Biochemist: How does a small helical protein grip a surface that mixes greasy side chains with exposed backbone, whose polar groups need new partners when water leaves? That is the problem posed by this site on a Rhodoferax diguanylate cyclase.

The target sequence is: MVCIALLDIDHFKRVNDVCGHSVGDRVLQEFASIAMGVVREGEVFARWGGEEFLWVMVGKNPDSAIHAVDRLRALVGPSACWATQPGWPVSFSAGVAPLDPREGIEQALRQADDALYRAKVAGRAQTLVH

The 78-residue binder starts as: SEKRELARPAKRLAIRLIEFIVRNRDSDDEETRRLRRFAREAVQSVLNALTRDASEEELRRRLRSLQDVDALIDRLEQ

Co-folded model of the target and the binder:
Amino acid sequence: MVCIALLDIDHFKRVNDVCGHSVGDRVLQEFASIAMGVVREGEVFARWGGEEFLWVMVGKNPDSAIHAVDRLRALVGPSACWATQPGWPVSFSAGVAPLDPREGIEQALRQADDALYRAKVAGRAQTLVH
Amino acid sequence: SEKRELARPAKRLAIRLIEFIVRNRDSDDEETRRLRRFAREAVQSVLNALTRDASEEELRRRLRSLQDVDALIDRLEQ
């Protein structure tokens, strides 16, 4: 089974506005570095937009996909290597959707994007499933 | 901008390659497994470059690599 996750760094515009774009760029680089420690061989993890990332999770159902995203969240939260100002934690929101072979990957991307939006509206720093 | 104009075709092609990776995820065929690896590497390379300060020339080179892999997929699946 395959799941699609879209991840978005919370309040990234504020990071850039307050800390500068070079700090924002380092946050993106460090986030990706932490994620690569969790991403398994054969999976795809890549930048999808300005502060948005795509994770194609092979061999995962929605529950195991949420668990993997939560493992990433646990690593991101305590990271001491963030270049942001003191007291400025980094968090992210995520939307997960299963790939339905009948509907295809573009529909799964839209569903993950919808779930991501709902995660942001619900208070950020969380993962929702379509 | 030039980077924004390259992003849409890069994402469309990346989606096609991801579809190949997904539909062939359990294949034991050596050629198919090798092509899945090439597809994964090409997708990650171009998408990650879209968010870096890469030159237009570098982005076009990486997009051509995606196109080359897509053509190999088409041949494999005919």

Structural biologist: Structures and binding outcomes here are all predictions, computed rather than measured. The binder's first helix lies against target Val2, Val56, Leu99, Ile105 and Leu109, while its second follows the strand and loop from Val44 to Gly49. Both reach target Trp48. Each step is compared with the parent sequence, the best design so far.

Biochemist: Binder Asn48 touches target Ala46 and hydrogen-bonds to the Arg47 backbone. Does N48E reduce predicted affinity?

Structural biologist: Yes, affinity seems to decrease. Glutamate makes no lasting contact, probably because it cannot donate that hydrogen bond, and binder Thr51 loses a bond to target Arg47 too. The parent sequence stays.

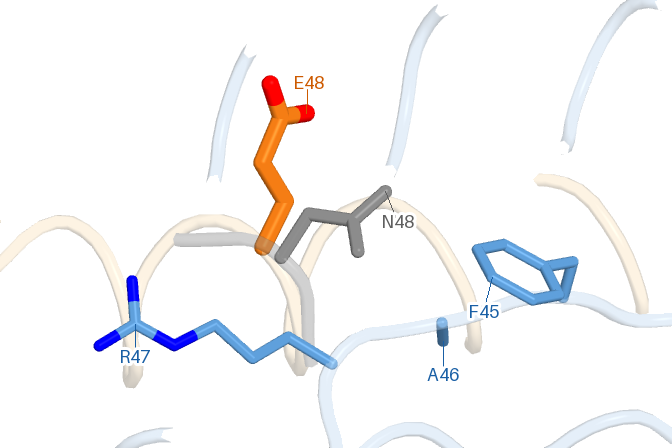
N48E near target Phe45, Ala46 and Arg47, with the old side chain gray, the new one orange and target residues blue. These views use one predicted model apiece and draw its polar contacts as dashes; the description keeps to bonds found in a majority of the models.

Biochemist: Binder Leu47 rests against target Ala46 and Trp48. Is the interaction likely to be reinforced by L47M?

Structural biologist: Yes, likely reinforced, and it carries forward. Methionine keeps only Trp48, and binder Asn48 loses its backbone bond, but binder Arg40 reaches target Val44. A flexible, nonpolar chain may fit the indole ring better.

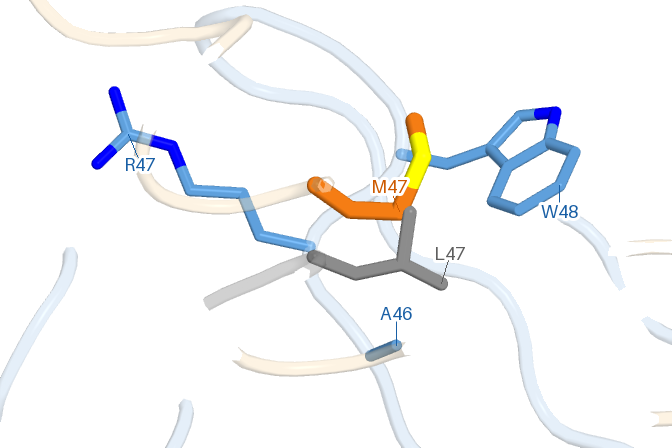
L47M beside target Ala46, Arg47 and Trp48.

Biochemist: Binder Ile15 contacts target Ile105, Glu106 and Leu109. Good or bad for predicted binding: I15Y?

Structural biologist: Bad, so it is dropped. Tyrosine keeps those partners and adds target Trp48, but binder Lys11 stops packing there. The larger ring may crowd its neighbor.

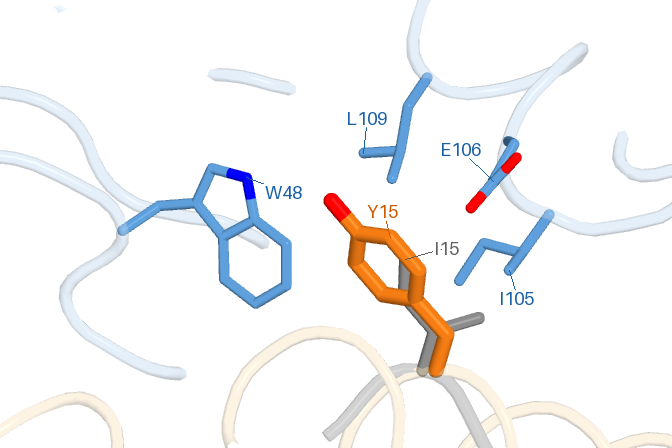
I15Y among target Trp48, Ile105, Glu106 and Leu109.

Biochemist: Binder Arg25 touches target Val2 and Val58, Arg40 touches Val44, and Gln44 meets Ala46 and bonds to the Phe45 backbone. Is the R25G, R40Y, Q44K variant predicted to outperform the parent sequence?

Structural biologist: No, it underperforms badly. Glycine loses both valines, tyrosine retains Val44, and lysine only grazes Phe45. The lost contacts plausibly matter, but no single replacement can be blamed.

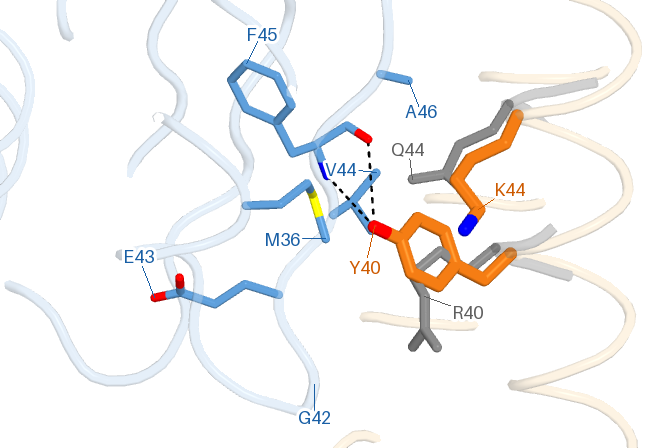
R40Y and Q44K along target Gly42 to Ala46.

Biochemist: Binder Val22 touches target Val2 and Leu99; Thr51 bonds to target Arg47 and touches Gly49. Up, down or flat: where do V22I and T51F send predicted binding?

Structural biologist: Sharply up, and both are kept. Isoleucine adds target Val56. Phenylalanine spreads over target Arg47 through Gly50, while its backbone bonds to Arg47. Both probably bury more surface, and their shares cannot be separated.

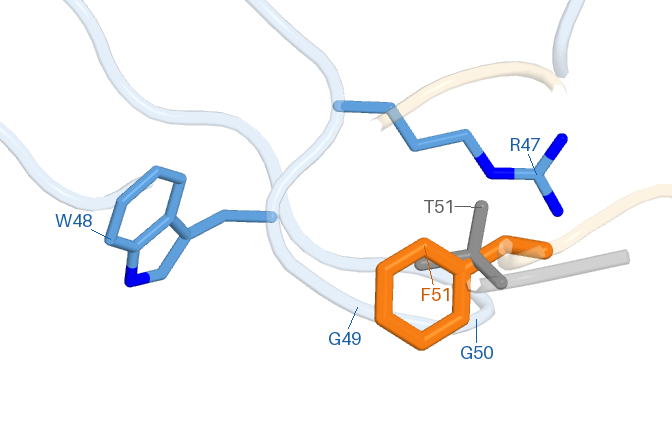
T51F against target Arg47, Trp48, Gly49 and Gly50.

Biochemist: Binder Ala7, Phe38 and Asp68 have no lasting target contacts. Do A7V, F38Q and D68R together reduce modeled affinity?

Structural biologist: No, affinity seems to increase, and all three join the parent sequence. None engages the target. Binder Gln44 now packs against target Phe45, but the contacts do not really explain the gain.

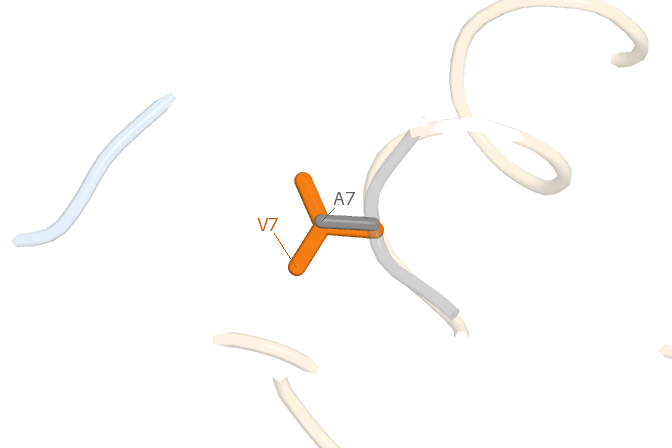
A7V, with no target residue close enough to draw.

Biochemist: Binder Ile22 meets target Val2, Val56 and Leu99, Gln44 meets Phe45, and Phe51 covers Arg47 to Gly49. Are I22V, Q44R and F51S likely to reinforce the interaction?

Structural biologist: No, it is likely undermined severely, so they are discarded. Valine loses Val56, and arginine only brushes Phe45 and Ala46. Serine bonds to the Gly49 backbone but leaves target Trp48, as does the packing from binder Lys11 and Ala14. Lost nonpolar cover probably outweighs the new bond.

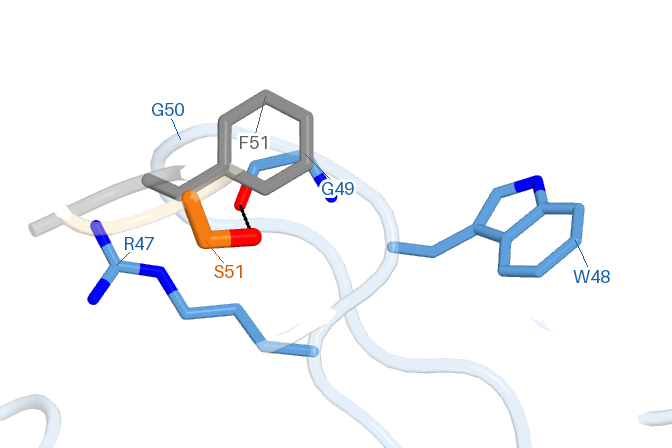
F51S beside target Arg47 through Gly50.

Biochemist: Binder Asn48 now only skims target Arg47. Good or bad for predicted binding: N48E in this background?

Structural biologist: Neither, and asparagine stays. Glutamate skims Arg47 too. Asparagine's backbone bond is already gone, which may be why the same replacement now costs nothing apparent.

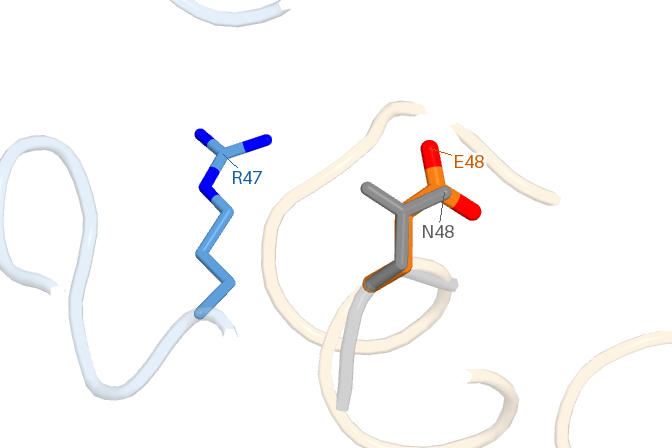
N48E near target Arg47.

Biochemist: Binder Met47 lies on target Trp48. Is M47R expected to outperform the parent sequence?

Structural biologist: No, it falls far short. Arginine touches target Ala46 and Trp48 and bonds to the backbone of target Arg47 and Trp48, but binder Lys11 loses its own bond to Trp48. Burying a charge here probably costs more than those bonds repay.

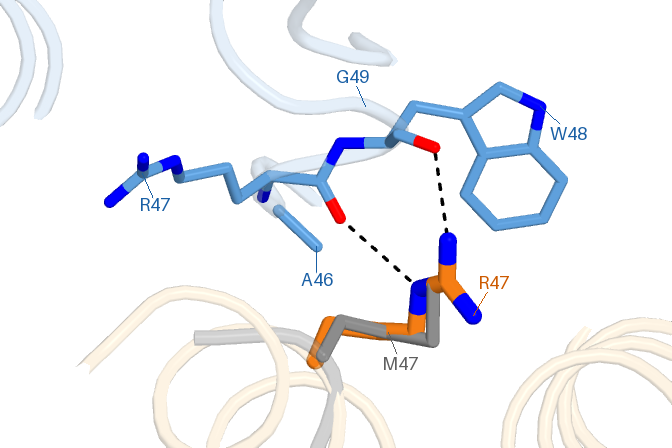
M47R beside target Ala46, Arg47, Trp48 and Gly49.

Biochemist: Up, down or flat for predicted binding: M47Q, at that same contact with target Trp48?

Structural biologist: Far down. Glutamine touches target Ala46 and Trp48 and bonds to the Arg47 backbone. It is neutral and roughly methionine's size, so polarity itself seems unwelcome.

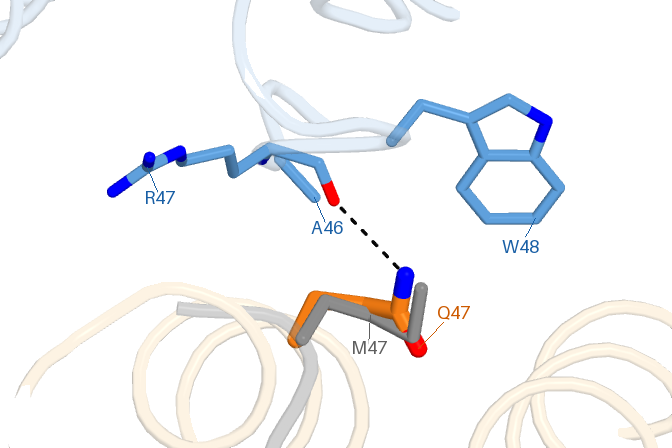
M47Q beside target Ala46, Arg47 and Trp48.

Biochemist: Does M47I, which keeps that partner of target Trp48 nonpolar, reduce predicted affinity?

Structural biologist: Yes, it seems to decrease greatly, so methionine stays. Isoleucine touches target Ala46, Arg47 and Trp48, but binder Ala14 and Ile15 lose Trp48. Branching next to the backbone, which leucine and methionine lack, may disturb the fit.

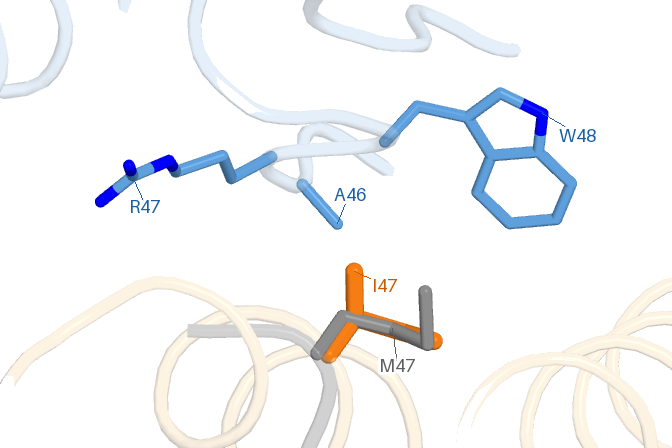
M47I against target Ala46, Arg47 and Trp48.

Biochemist: Binder Ser65 and Asp74, in the third helix, make no lasting target contact. Are S65G and D74E likely to reinforce the interaction?

Structural biologist: No, it is likely left as is, and neither is kept. The new residues also stay clear of the target, presumably why little changes.

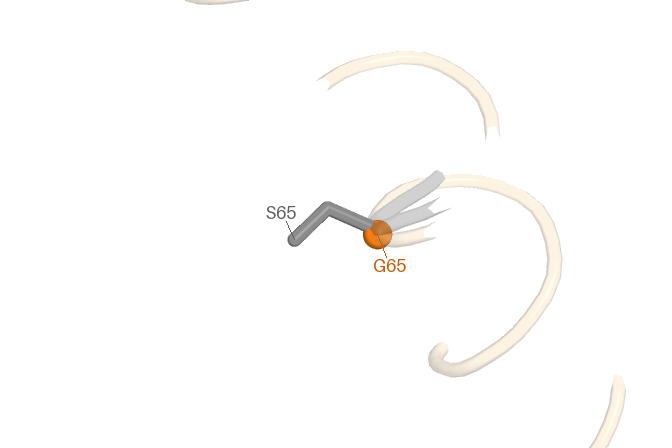
S65G, with no target residue near enough to show.

Biochemist: Binder Gln44 leans on target Phe45. Good or bad for modeled binding: Q44A?

Structural biologist: Neither, and the parent sequence stands. Alanine just grazes target Phe45 and Ala46, while binder Ile18 gains target Val44. The glutamine side chain appears dispensable.

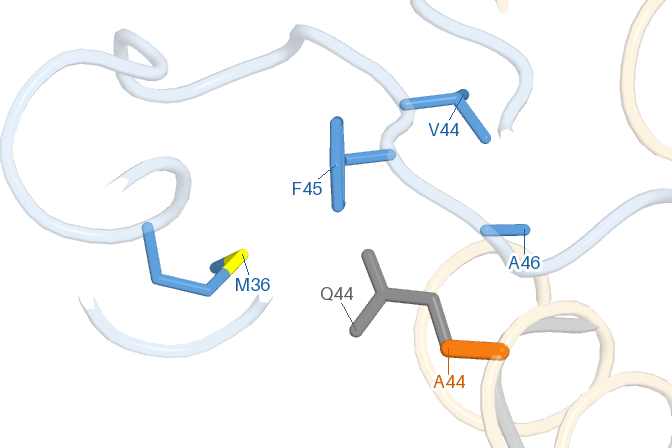
Q44A near target Met36, Val44, Phe45 and Ala46.

Biochemist: Binder Glu19 touches target Ile105, Arg25 touches Val2 and Val58, and Asn48 skims Arg47. Is the E19I, R25P, N48F variant predicted to outperform the parent sequence?

Structural biologist: No, it underperforms. Isoleucine keeps Ile105, and phenylalanine gains target Ala32 and Phe45 through Arg47, but proline retains only a glancing contact with Val58. Losing Arg25's reach may offset the added packing, though this step cannot isolate it.

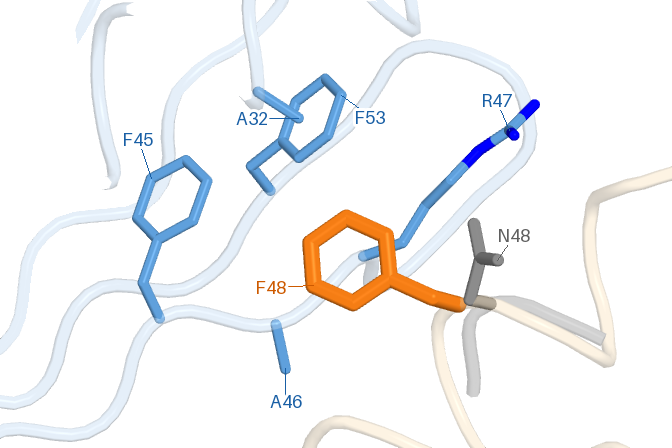
N48F among target Ala32, Phe45, Ala46, Arg47 and Phe53.

Biochemist: Binder Met47 touches target Trp48, and Phe51 covers Arg47 to Gly49. Up, down or flat for predicted binding: M47E with F51E?

Structural biologist: Steeply down, and both are dropped. No reliable bound arrangement emerges, so new contacts are unknown. Two carboxylates are probably poor substitutes for the nonpolar cover around target Trp48.

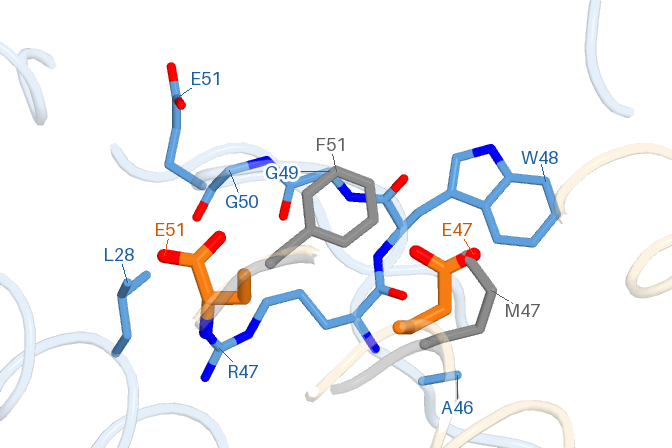
M47E and F51E near target Leu28 and Ala46 through Glu51.

Biochemist: Binder Lys11 lies along target Trp48 and bonds to its backbone; Val43 brushes target Val44 and Ala46. Do K11V and V43I reduce predicted affinity?

Structural biologist: Yes, it seems to drop sharply, so neither is kept. The binder cannot be placed with confidence. Valine lacks lysine's reach and hydrogen-bonding tip, a plausible cause, though V43I may contribute.

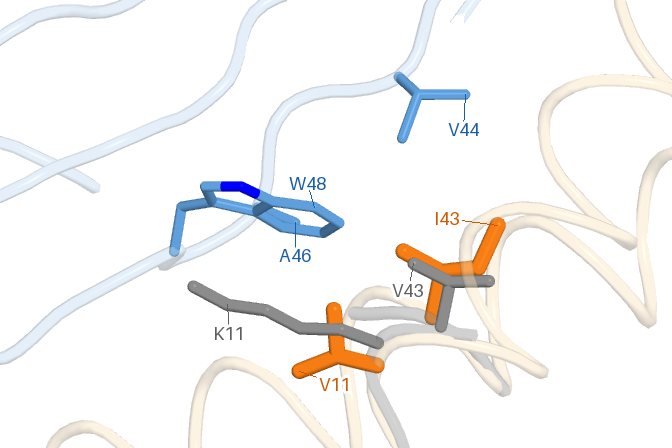
K11V and V43I overlaid on the parent's pose, near target Val44, Ala46 and Trp48.

Biochemist: Binder Ile18 sits against target Val56 and Ile105. Is I18T likely to reinforce the interaction?

Structural biologist: No, likely undermined, so isoleucine stays. Threonine keeps Ile105 but loses Val56. It is probably too short and polar for this greasy patch.

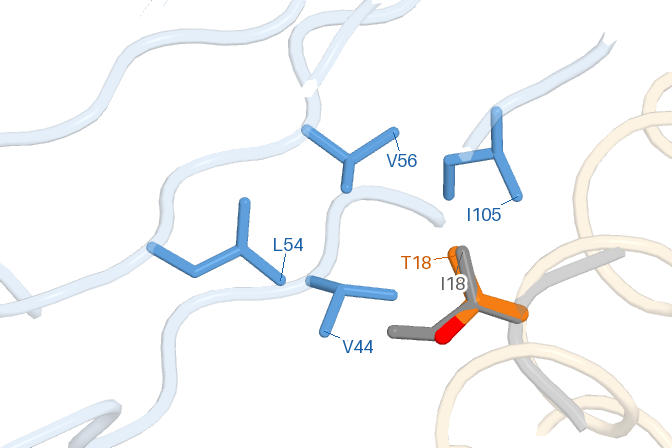
I18T among target Val44, Leu54, Val56 and Ile105.

Biochemist: Binder Ile22 meets target Val2, Val56 and Leu99, Arg40 meets Val44, and Phe51 covers Arg47 to Gly49. Good or bad for predicted binding: I22Q, R40Q and F51I?

Structural biologist: Very bad, and they are discarded. The modeled placement is too uncertain to assign contacts. Putting an amide among nonpolar residues and removing the ring could both hurt.

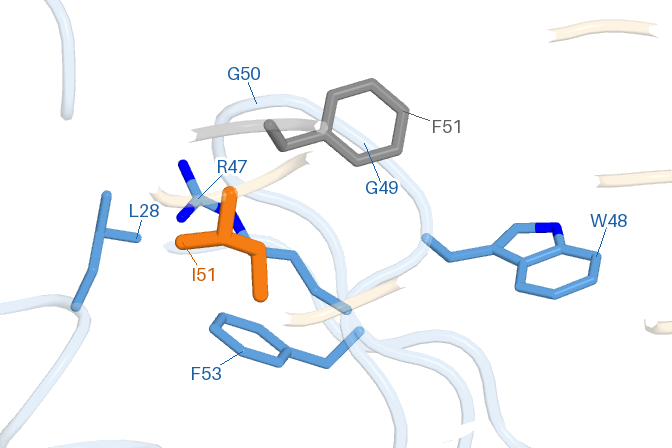
F51I overlaid on the parent's pose, near target Leu28, Arg47 through Gly50 and Phe53.

Biochemist: Binder Gln44 touches target Phe45, Phe51 covers Arg47 to Gly49 with a backbone bond to Arg47, and Arg52 grazes Arg47. Are Q44R, F51P and R52S expected to outperform the parent sequence?

Structural biologist: No, they underperform. Arginine brushes target Met36, Phe45 and Ala46, and serine makes no lasting contact. Proline touches only target Arg47, without the bond. Uncovering the loop may be the cost, though three replacements share responsibility.

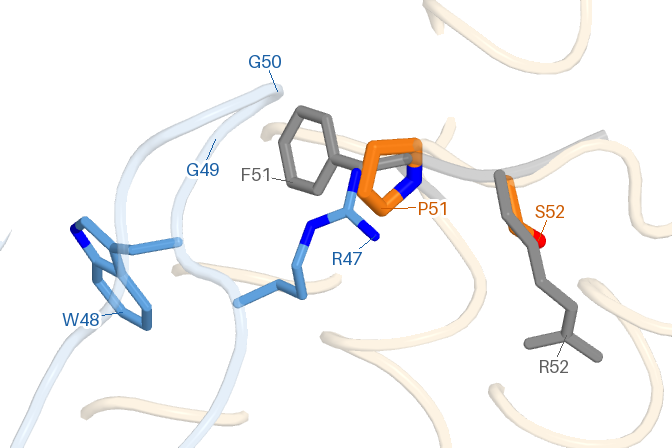
F51P and R52S beside target Arg47 through Gly50.

Biochemist: Which design comes out best?

Structural biologist: The one carrying A7V, V22I, F38Q, L47M, T51F and D68R. It is predicted to bind far better than the start, with a confidently modeled interface.

Its sequence is: SEKRELVRPAKRLAIRLIEFIIRNRDSDDEETRRLRRQAREAVQSVMNALFRDASEEELRRRLRSLQRVDALIDRLEQ

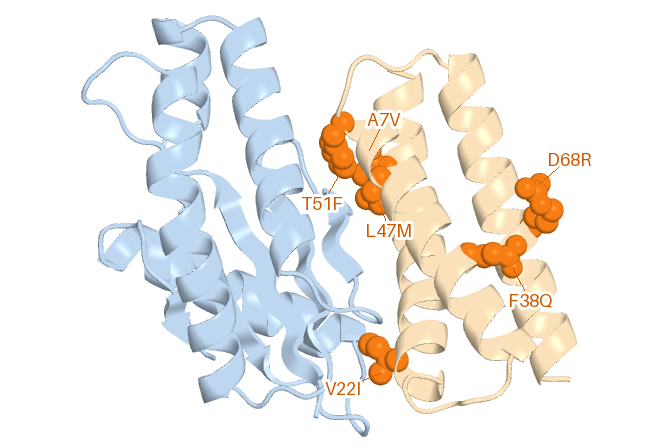
The final complex, with the target pale blue, the binder pale orange and side chains that differ from the start as orange spheres.

Biochemist: What does this target want from a binder?

Structural biologist: The predictions favor close nonpolar packing in two places. Around target Trp48, they favor flexible methionine at binder position 47 and isoleucine over tyrosine at 15. Phenylalanine at 51 and lysine at 11, which both pair packing with a hydrogen bond, also look valuable, though that evidence comes from combined replacements.

Across target Val2, Val56, Leu99 and Ile105, they favor isoleucine at binder position 18 and probably at 22, with Arg25 reaching along the edge. Binder positions 44 and 48 tolerate some change in the later background.

They disfavor polar, charged or beta-branched side chains at binder position 47 and, less certainly, smaller or polar ones at 18, 22 and 51. Extra hydrogen bonds do not appear to make up for lost nonpolar fit.